Target, 6-carboxy-5,6,7,8-tetrahydropterin synthase from Eubacteriales: MKYHRLKYRLCMQHSFDGKIEHKHQHLIEIEIVARQMEEDFLEFASMNSILEEVFGPYQYKYLNEYPEFEGDTSIEHLGEVFYGKVKHALEEQHWKFARFEISETPLRIYAIVEETF

Starting nanobody (VHH), numbered sequentially along the chain: EVQLVESGGGLVQPGGSLRLSCAASGFDFKVLLMYWVRQAPGKGLEWVATIGATKGTTYYVDSVKGRFTISRDNAKKSLYLQMNSLRAEDTAVYYCARTYGYTKDPRALVNRIDYRGQGTLVTVSS

Every structure and every effect on binding described here is a computational prediction, and none has been measured.

## Variant 1: T54→M/K55→L

Both edits sit in the binder's CDR2, where T54 and K55 make backbone hydrogen bonds to target E70. The T54 side chain also hydrogen-bonds to target E70 and H77, while K55 lies against target E70, D72 and H77 and forms a salt bridge with D72.

Predicted binding is weaker, so the starting design remains the parent sequence. The variant has no reliable placement on the target. Removing a hydroxyl and a positive charge beside an acidic loop is a plausible cause, though the edits cannot be judged separately.

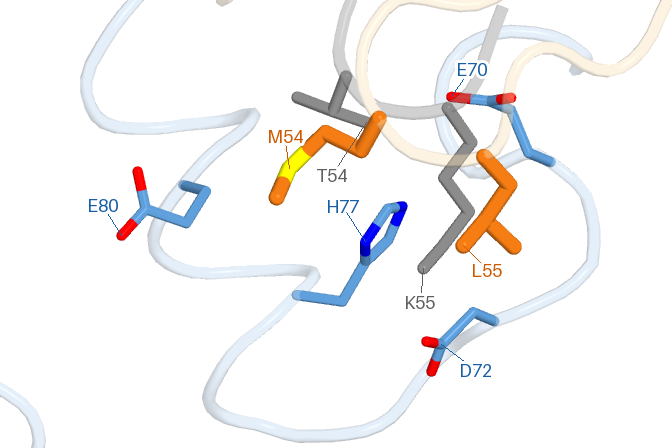
T54→M/K55→L, with old side chains in gray, new ones in orange, and target E70, D72, H77 and E80 in blue. In every panel, a dashed line is a polar contact in that particular model; the text goes by what most predictions agree on, which may be fewer bonds.

## Variant 2: G52→R

Binder G52, in CDR2, only grazes target E70. With arginine here the predicted effect is strongly negative, and the edit is dropped.

No trustworthy binding geometry emerges. The likely problem is space: G52 immediately precedes the stretch of backbone that holds target E70, and a long side chain could push that stretch away, however attractive its charge looks.

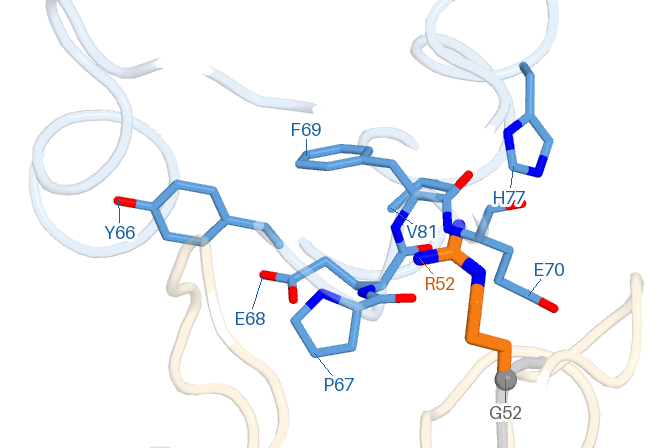
G52→R laid onto the parent's pose, with target Y66, P67, E68, F69, E70, H77 and V81.

## Variant 3: T57→K/Y100→V

In the binder's CDR2, T57 rests against target E70 and hydrogen-bonds to it through both backbone and side chain. In CDR3, Y100 makes a backbone hydrogen bond to target K85, and both touches and hydrogen-bonds to target H88.

Predicted binding is essentially unchanged, and the parent sequence stays. K57 keeps the backbone bond and packing at target E70, V100 has no persistent contact, and binder Y102 now leans on target K85. That contact, or a lysine near an acidic residue, may offset what is lost.

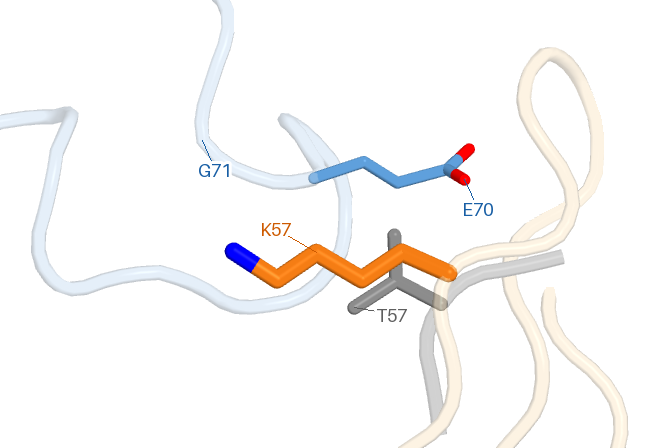
T57→K beside target E70 and G71.

## Variant 4: T57→E/G101→D

This variant replaces binder T57, a hydrogen-bond partner of target E70, and G101 in CDR3, which just brushes target K85. The modelled interface deteriorates, and neither edit is kept.

The pose is too uncertain to read contacts from. E57 would put a carboxylate next to target E70, so repulsion is a reasonable guess, but D101 also adds charge and bulk where there was no side chain.

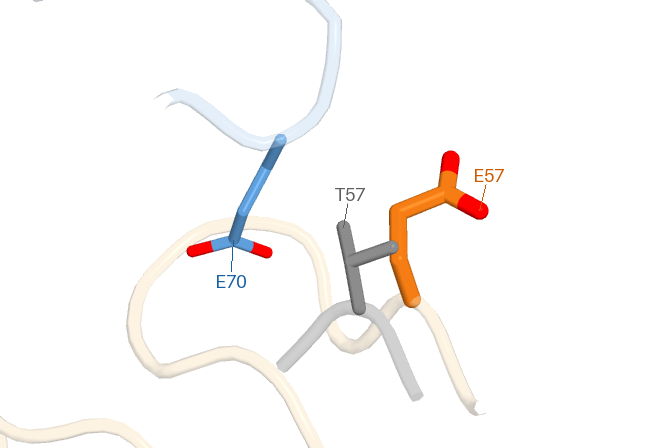
T57→E next to target E70.

## Variant 5: L33→I/G52→D

Binder L33, in CDR1, sits against target E68, and G52 has marginal contact with target E70. Predicted binding is much weaker with this pair, so the parent sequence stands.

The binder's position is unresolved. Both arginine and aspartate at position 52 accompany large losses, which suggests a lack of room whatever the charge. The share due to I33 is unknown.

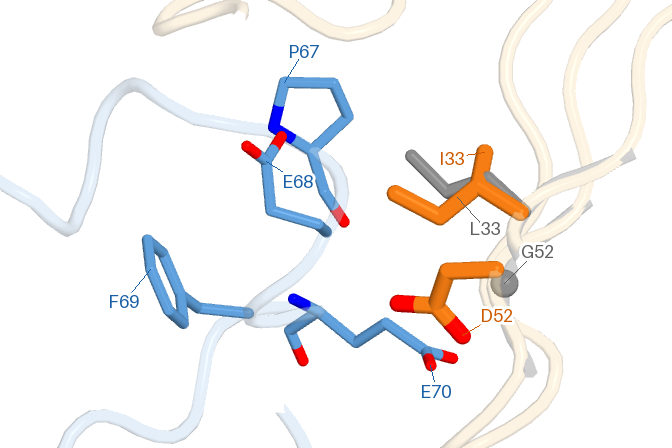
L33→I/G52→D laid onto the parent's pose, with target P67, E68, F69 and E70.

## Variant 6: V31→L/K55→T

V31 in the binder's CDR1 touches G84 on a target helix. Binder K55 runs along target E70, D72 and H77, pairing its charge with D72.

The predicted effect is strongly negative, and the variant is set aside. It gives no dependable pose. Threonine cannot replace the salt bridge, and leucine may crowd the helix, so either edit could be responsible.

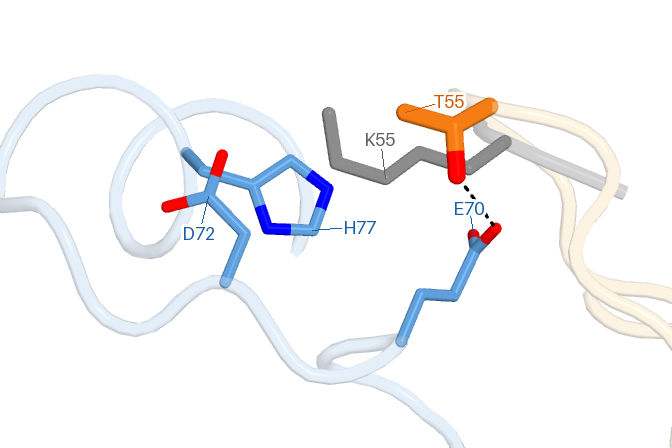
K55→T with target E70, D72 and H77.

## Variant 7: L33→R/Y59→F

Binder L33 contacts target E68. Y59, in CDR2, rests on target P67 and hydrogen-bonds to its backbone. With both replaced, predicted binding is weaker and the parent sequence is retained.

No clear pose is available to explain this. Phenylalanine necessarily gives up the hydroxyl's hydrogen bond, and arginine may fit poorly at position 33 despite the nearby glutamate.

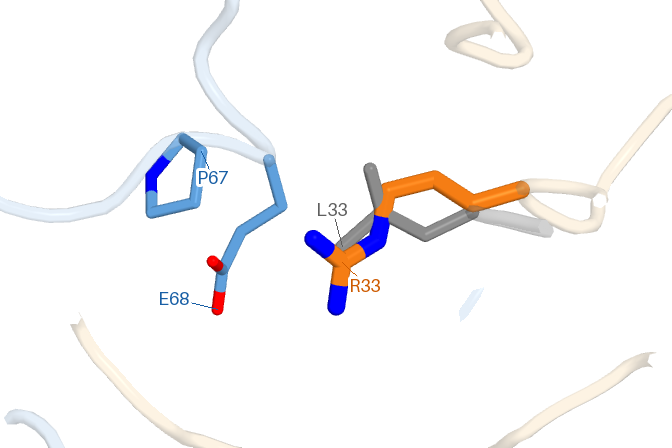
L33→R near target P67 and E68.

## Variant 8: Y100→F/P106→L

Both positions are in the binder's CDR3. Y100 lies against target H88, with its hydroxyl bonded to that residue and its backbone to target K85. P106 has no lasting contact with the target.

The modelled interface improves, and this variant becomes the parent sequence. F100 settles against target V54, H88 and A89, and L106 reaches target P67. The added nonpolar contact probably outweighs the lost hydrogen bonding, although neither edit can take the credit alone.

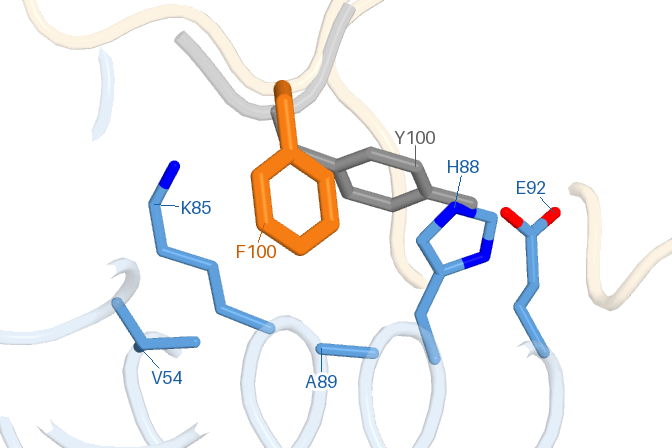
Y100→F among target V54, K85, H88, A89 and E92.

## Variant 9: L33→H

Here binder L33, which packs against target E68, changes on its own. The predicted effect is neutral, so leucine stays.

H33 preserves the packing and adds a hydrogen bond to the backbone of target E68, while binder T54 picks up contact with target E80. The new bond may only repay the cost of taking a polar side chain out of water.

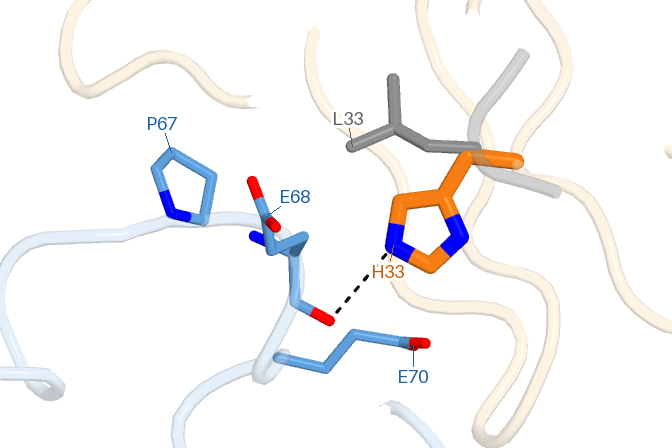
L33→H with target P67, E68 and E70.

## Variant 10: T57→Y

Binder T57 touches target E70 and bonds to it through its backbone and its hydroxyl. Tyrosine makes predicted binding weaker and is not carried forward.

Y57 retains the backbone bond and packing but loses the side-chain bond, probably because its hydroxyl sits too far out. Elsewhere, binder L32 loses contact with target H88, and binder F100 with target A89. Since K57 also lacked that bond in a neutral variant, a shift caused by the bulky ring may matter as well.

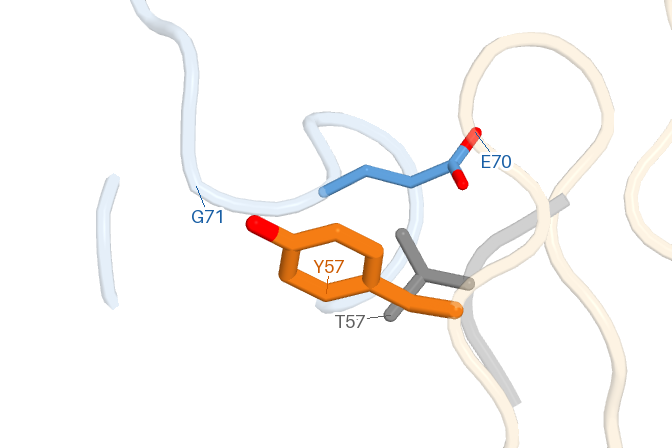
T57→Y beside target E70 and G71.

## Variant 11: T54→R/G56→Y

In the binder's CDR2, T54 and G56 both offer backbone hydrogen bonds to target E70, and the T54 hydroxyl bonds to target E70 and H77.

Predicted binding is much stronger, and both edits enter the parent sequence. The backbone bonds survive, and R54 extends along target H77 and E80, forming a salt bridge with E80. Binder L33 gains contact with target P67, binder F100 with target K85, and the backbone of binder Y102 bonds to target E68. In exchange, binder Y59 loses its hydrogen bond to target P67, binder R98 a salt bridge with target E92, and binder L32 its contact with target H88.

The new charge pair is the most obvious explanation, as Y56 shows only a backbone contact. Still, replacing glycine could stiffen the loop, and the edits are not tested apart.

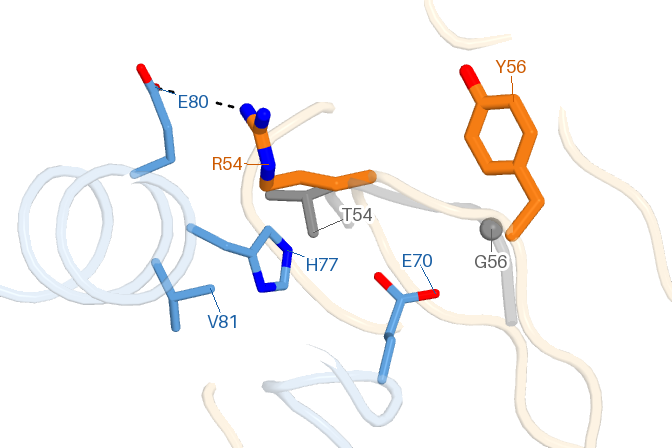
T54→R/G56→Y with target E70, H77, E80 and V81.

## Variant 12: R98→N/G101→Y

These CDR3 residues have only fleeting contacts in the parent: binder R98 with target H88, and binder G101 with target E68 and K85. The modelled interface deteriorates sharply, and the edits are discarded.

N98 makes no stable contact, and Y101 hardly reaches target E53. Binder Y102 gains contact with target Y66 but loses its backbone bond to target E68, and binder F100 comes away from target K85. This suggests that one or both original residues help shape CDR3.

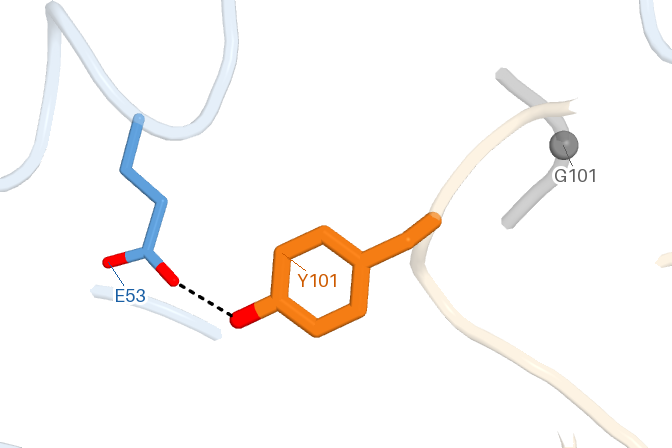
G101→Y near target E53, with the parent binder laid onto the variant's pose.

## Variant 13: L32→W

In the current parent, binder L32 in CDR1 has no consistent contact with the target. The predicted effect of tryptophan is positive, and W32 joins the parent sequence.

The indole lies against target H88, and binder F100 gains contact with target G84. The larger ring probably spans a gap that leucine cannot reliably fill. Because this is a single edit, the gain can be assigned to it.

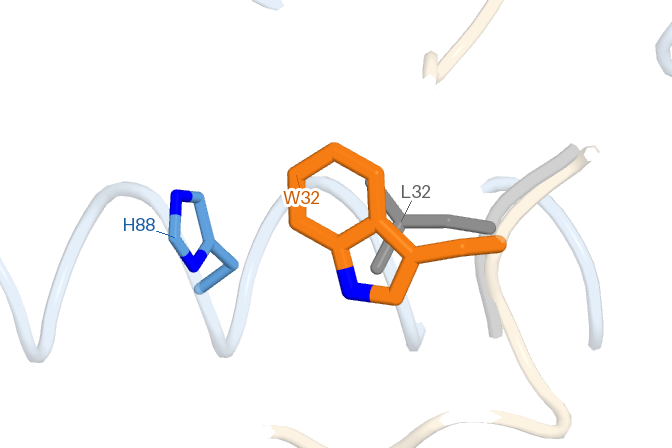
L32→W beside target H88.

## Variant 14: F100→W

Binder F100 now covers target G84, K85 and H88, with a backbone hydrogen bond to K85. Tryptophan leaves predicted binding about the same, so phenylalanine is retained.

W100 makes the same contacts. The site appears to have room for a larger ring but nothing more for it to engage.

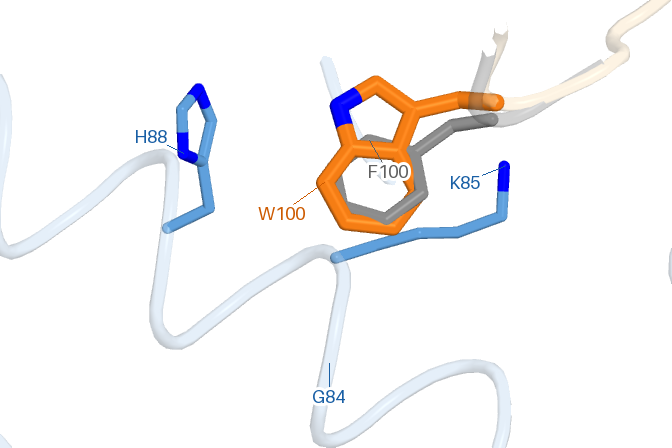
F100→W against target G84, K85 and H88.

## Variant 15: Y102→F

Binder Y102, in CDR3, nestles among target V54, P57, Y58 and K85. Its hydroxyl bonds to the backbone of target V54, and its own backbone bonds to target E68.

Predicted binding is weaker, and tyrosine stays. F102 loses both the hydrogen bond and the packing at target V54 while keeping the other contacts. Only the hydroxyl differs, so it probably anchors the ring against this helix.

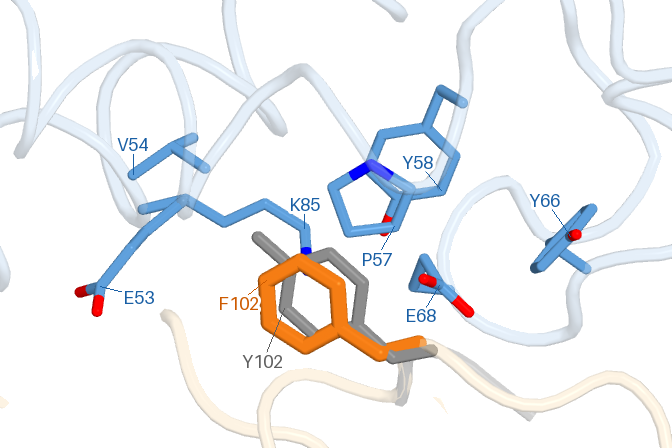
Y102→F among target E53, V54, P57, Y58, Y66, E68 and K85.

## Variant 16: A53→G/L106→E

Binder A53 in CDR2 makes a backbone hydrogen bond to target E70, and L106 in CDR3 rests on target P67. Together the edits have a strongly negative predicted effect, and the parent sequence is unchanged.

The complex cannot be modelled with confidence. Glycine may loosen the loop around target E70, while glutamate would replace a nonpolar contact with a negative charge near target E65 and E68. Either could contribute.

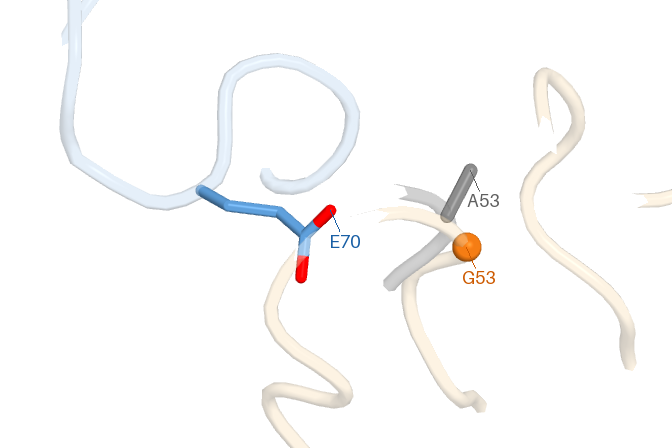
A53→G next to target E70.

## Variant 17: F100→Y/K104→R

Binder F100 lies over target G84, K85 and H88. Further along CDR3, K104 contacts target E65 and Y66 and forms a salt bridge with E65. The modelled interface deteriorates, so neither edit is adopted.

Both new residues keep their predecessors' contacts, and Y100 even adds a hydrogen bond to the backbone of target G84. The contacts do not explain the loss.

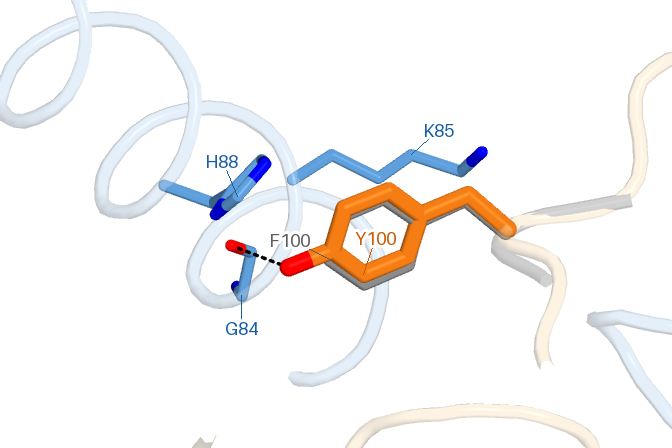
F100→Y with target G84, K85 and H88.

## Variant 18: Y56→N/G101→Y

Binder Y56 meets target E70 through a backbone hydrogen bond, and binder G101 only skims target E68. Predicted binding is much weaker, and the parent sequence stands.

N56 keeps the backbone bond, and Y101 touches and hydrogen-bonds to target E53. Its neighbours shift, however: binder F100 trades target G84 for V54, and binder Y102 gains packing on target E68 but loses its hold on target V54. Both variants containing G101→Y disturb these neighbours and fare badly, which points toward a need for glycine, although each carries a second edit.

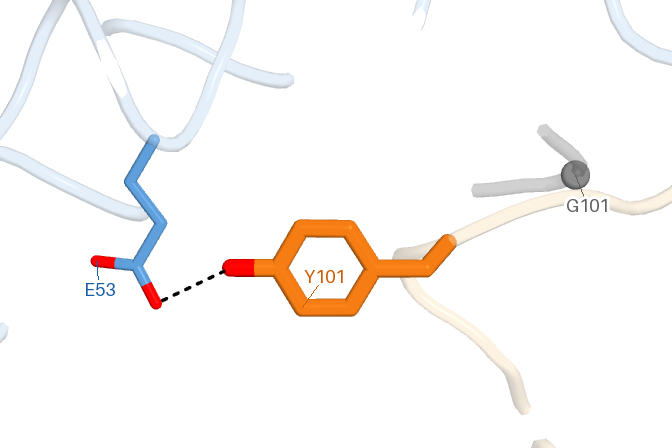
G101→Y and target E53, with the parent binder laid onto the variant's pose.

## What the predictions favor

The best design overall is variant 13, which carries L32→W/T54→R/G56→Y/Y100→F/P106→L. Its predicted binding is much stronger than that of the start, and its interface is modelled with confidence.

Final sequence: EVQLVESGGGLVQPGGSLRLSCAASGFDFKVWLMYWVRQAPGKGLEWVATIGARKYTTYYVDSVKGRFTISRDNAKKSLYLQMNSLRAEDTAVYYCARTFGYTKDLRALVNRIDYRGQGTLVTVSS

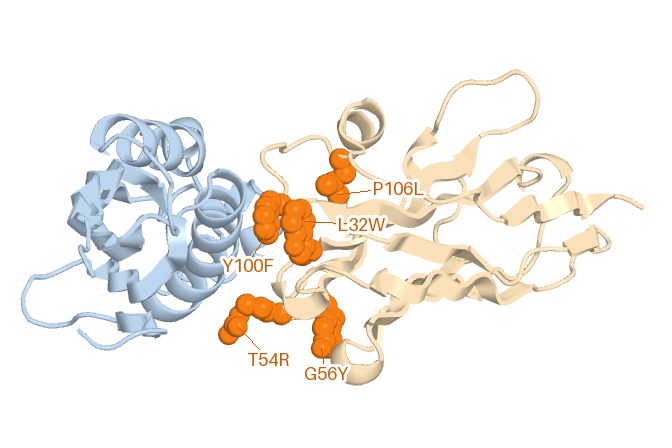
The whole final complex, with the target in pale blue, the binder in pale orange, and side chains that differ from the start as orange spheres.

Around target E70, the predictions favor a CDR2 whose backbone, from binder positions 53 to 57, wraps that glutamate in hydrogen bonds. Long, positive side chains suit the neighbouring acids, with binder R54 paired to target E80 and binder K55 to target D72. Position 52 is best left as glycine, and threonine beats tyrosine at 57. Binder Y56 comes with R54, and its own contribution is unresolved.

On the target helix bearing G84, K85 and H88, they favor aromatic packing: tryptophan at binder position 32 and phenylalanine or tryptophan at 100, alongside V31. Binder position 102 prefers tyrosine, whose hydroxyl reaches the backbone of target V54. Binder L33, Y59 and L106 give target P67 a largely nonpolar surround, with histidine tolerated at 33, and binder K104 supplies a positive partner for target E65.

The predictions argue against bulk at binder G52 and, less directly, at G101. Every variant that adds an acidic residue or removes binder K55 also has weaker predicted binding, though always with a second edit present. An extra hydrogen bond is not enough to justify an edit on this target, especially if it pulls binder F100 or Y102 out of place.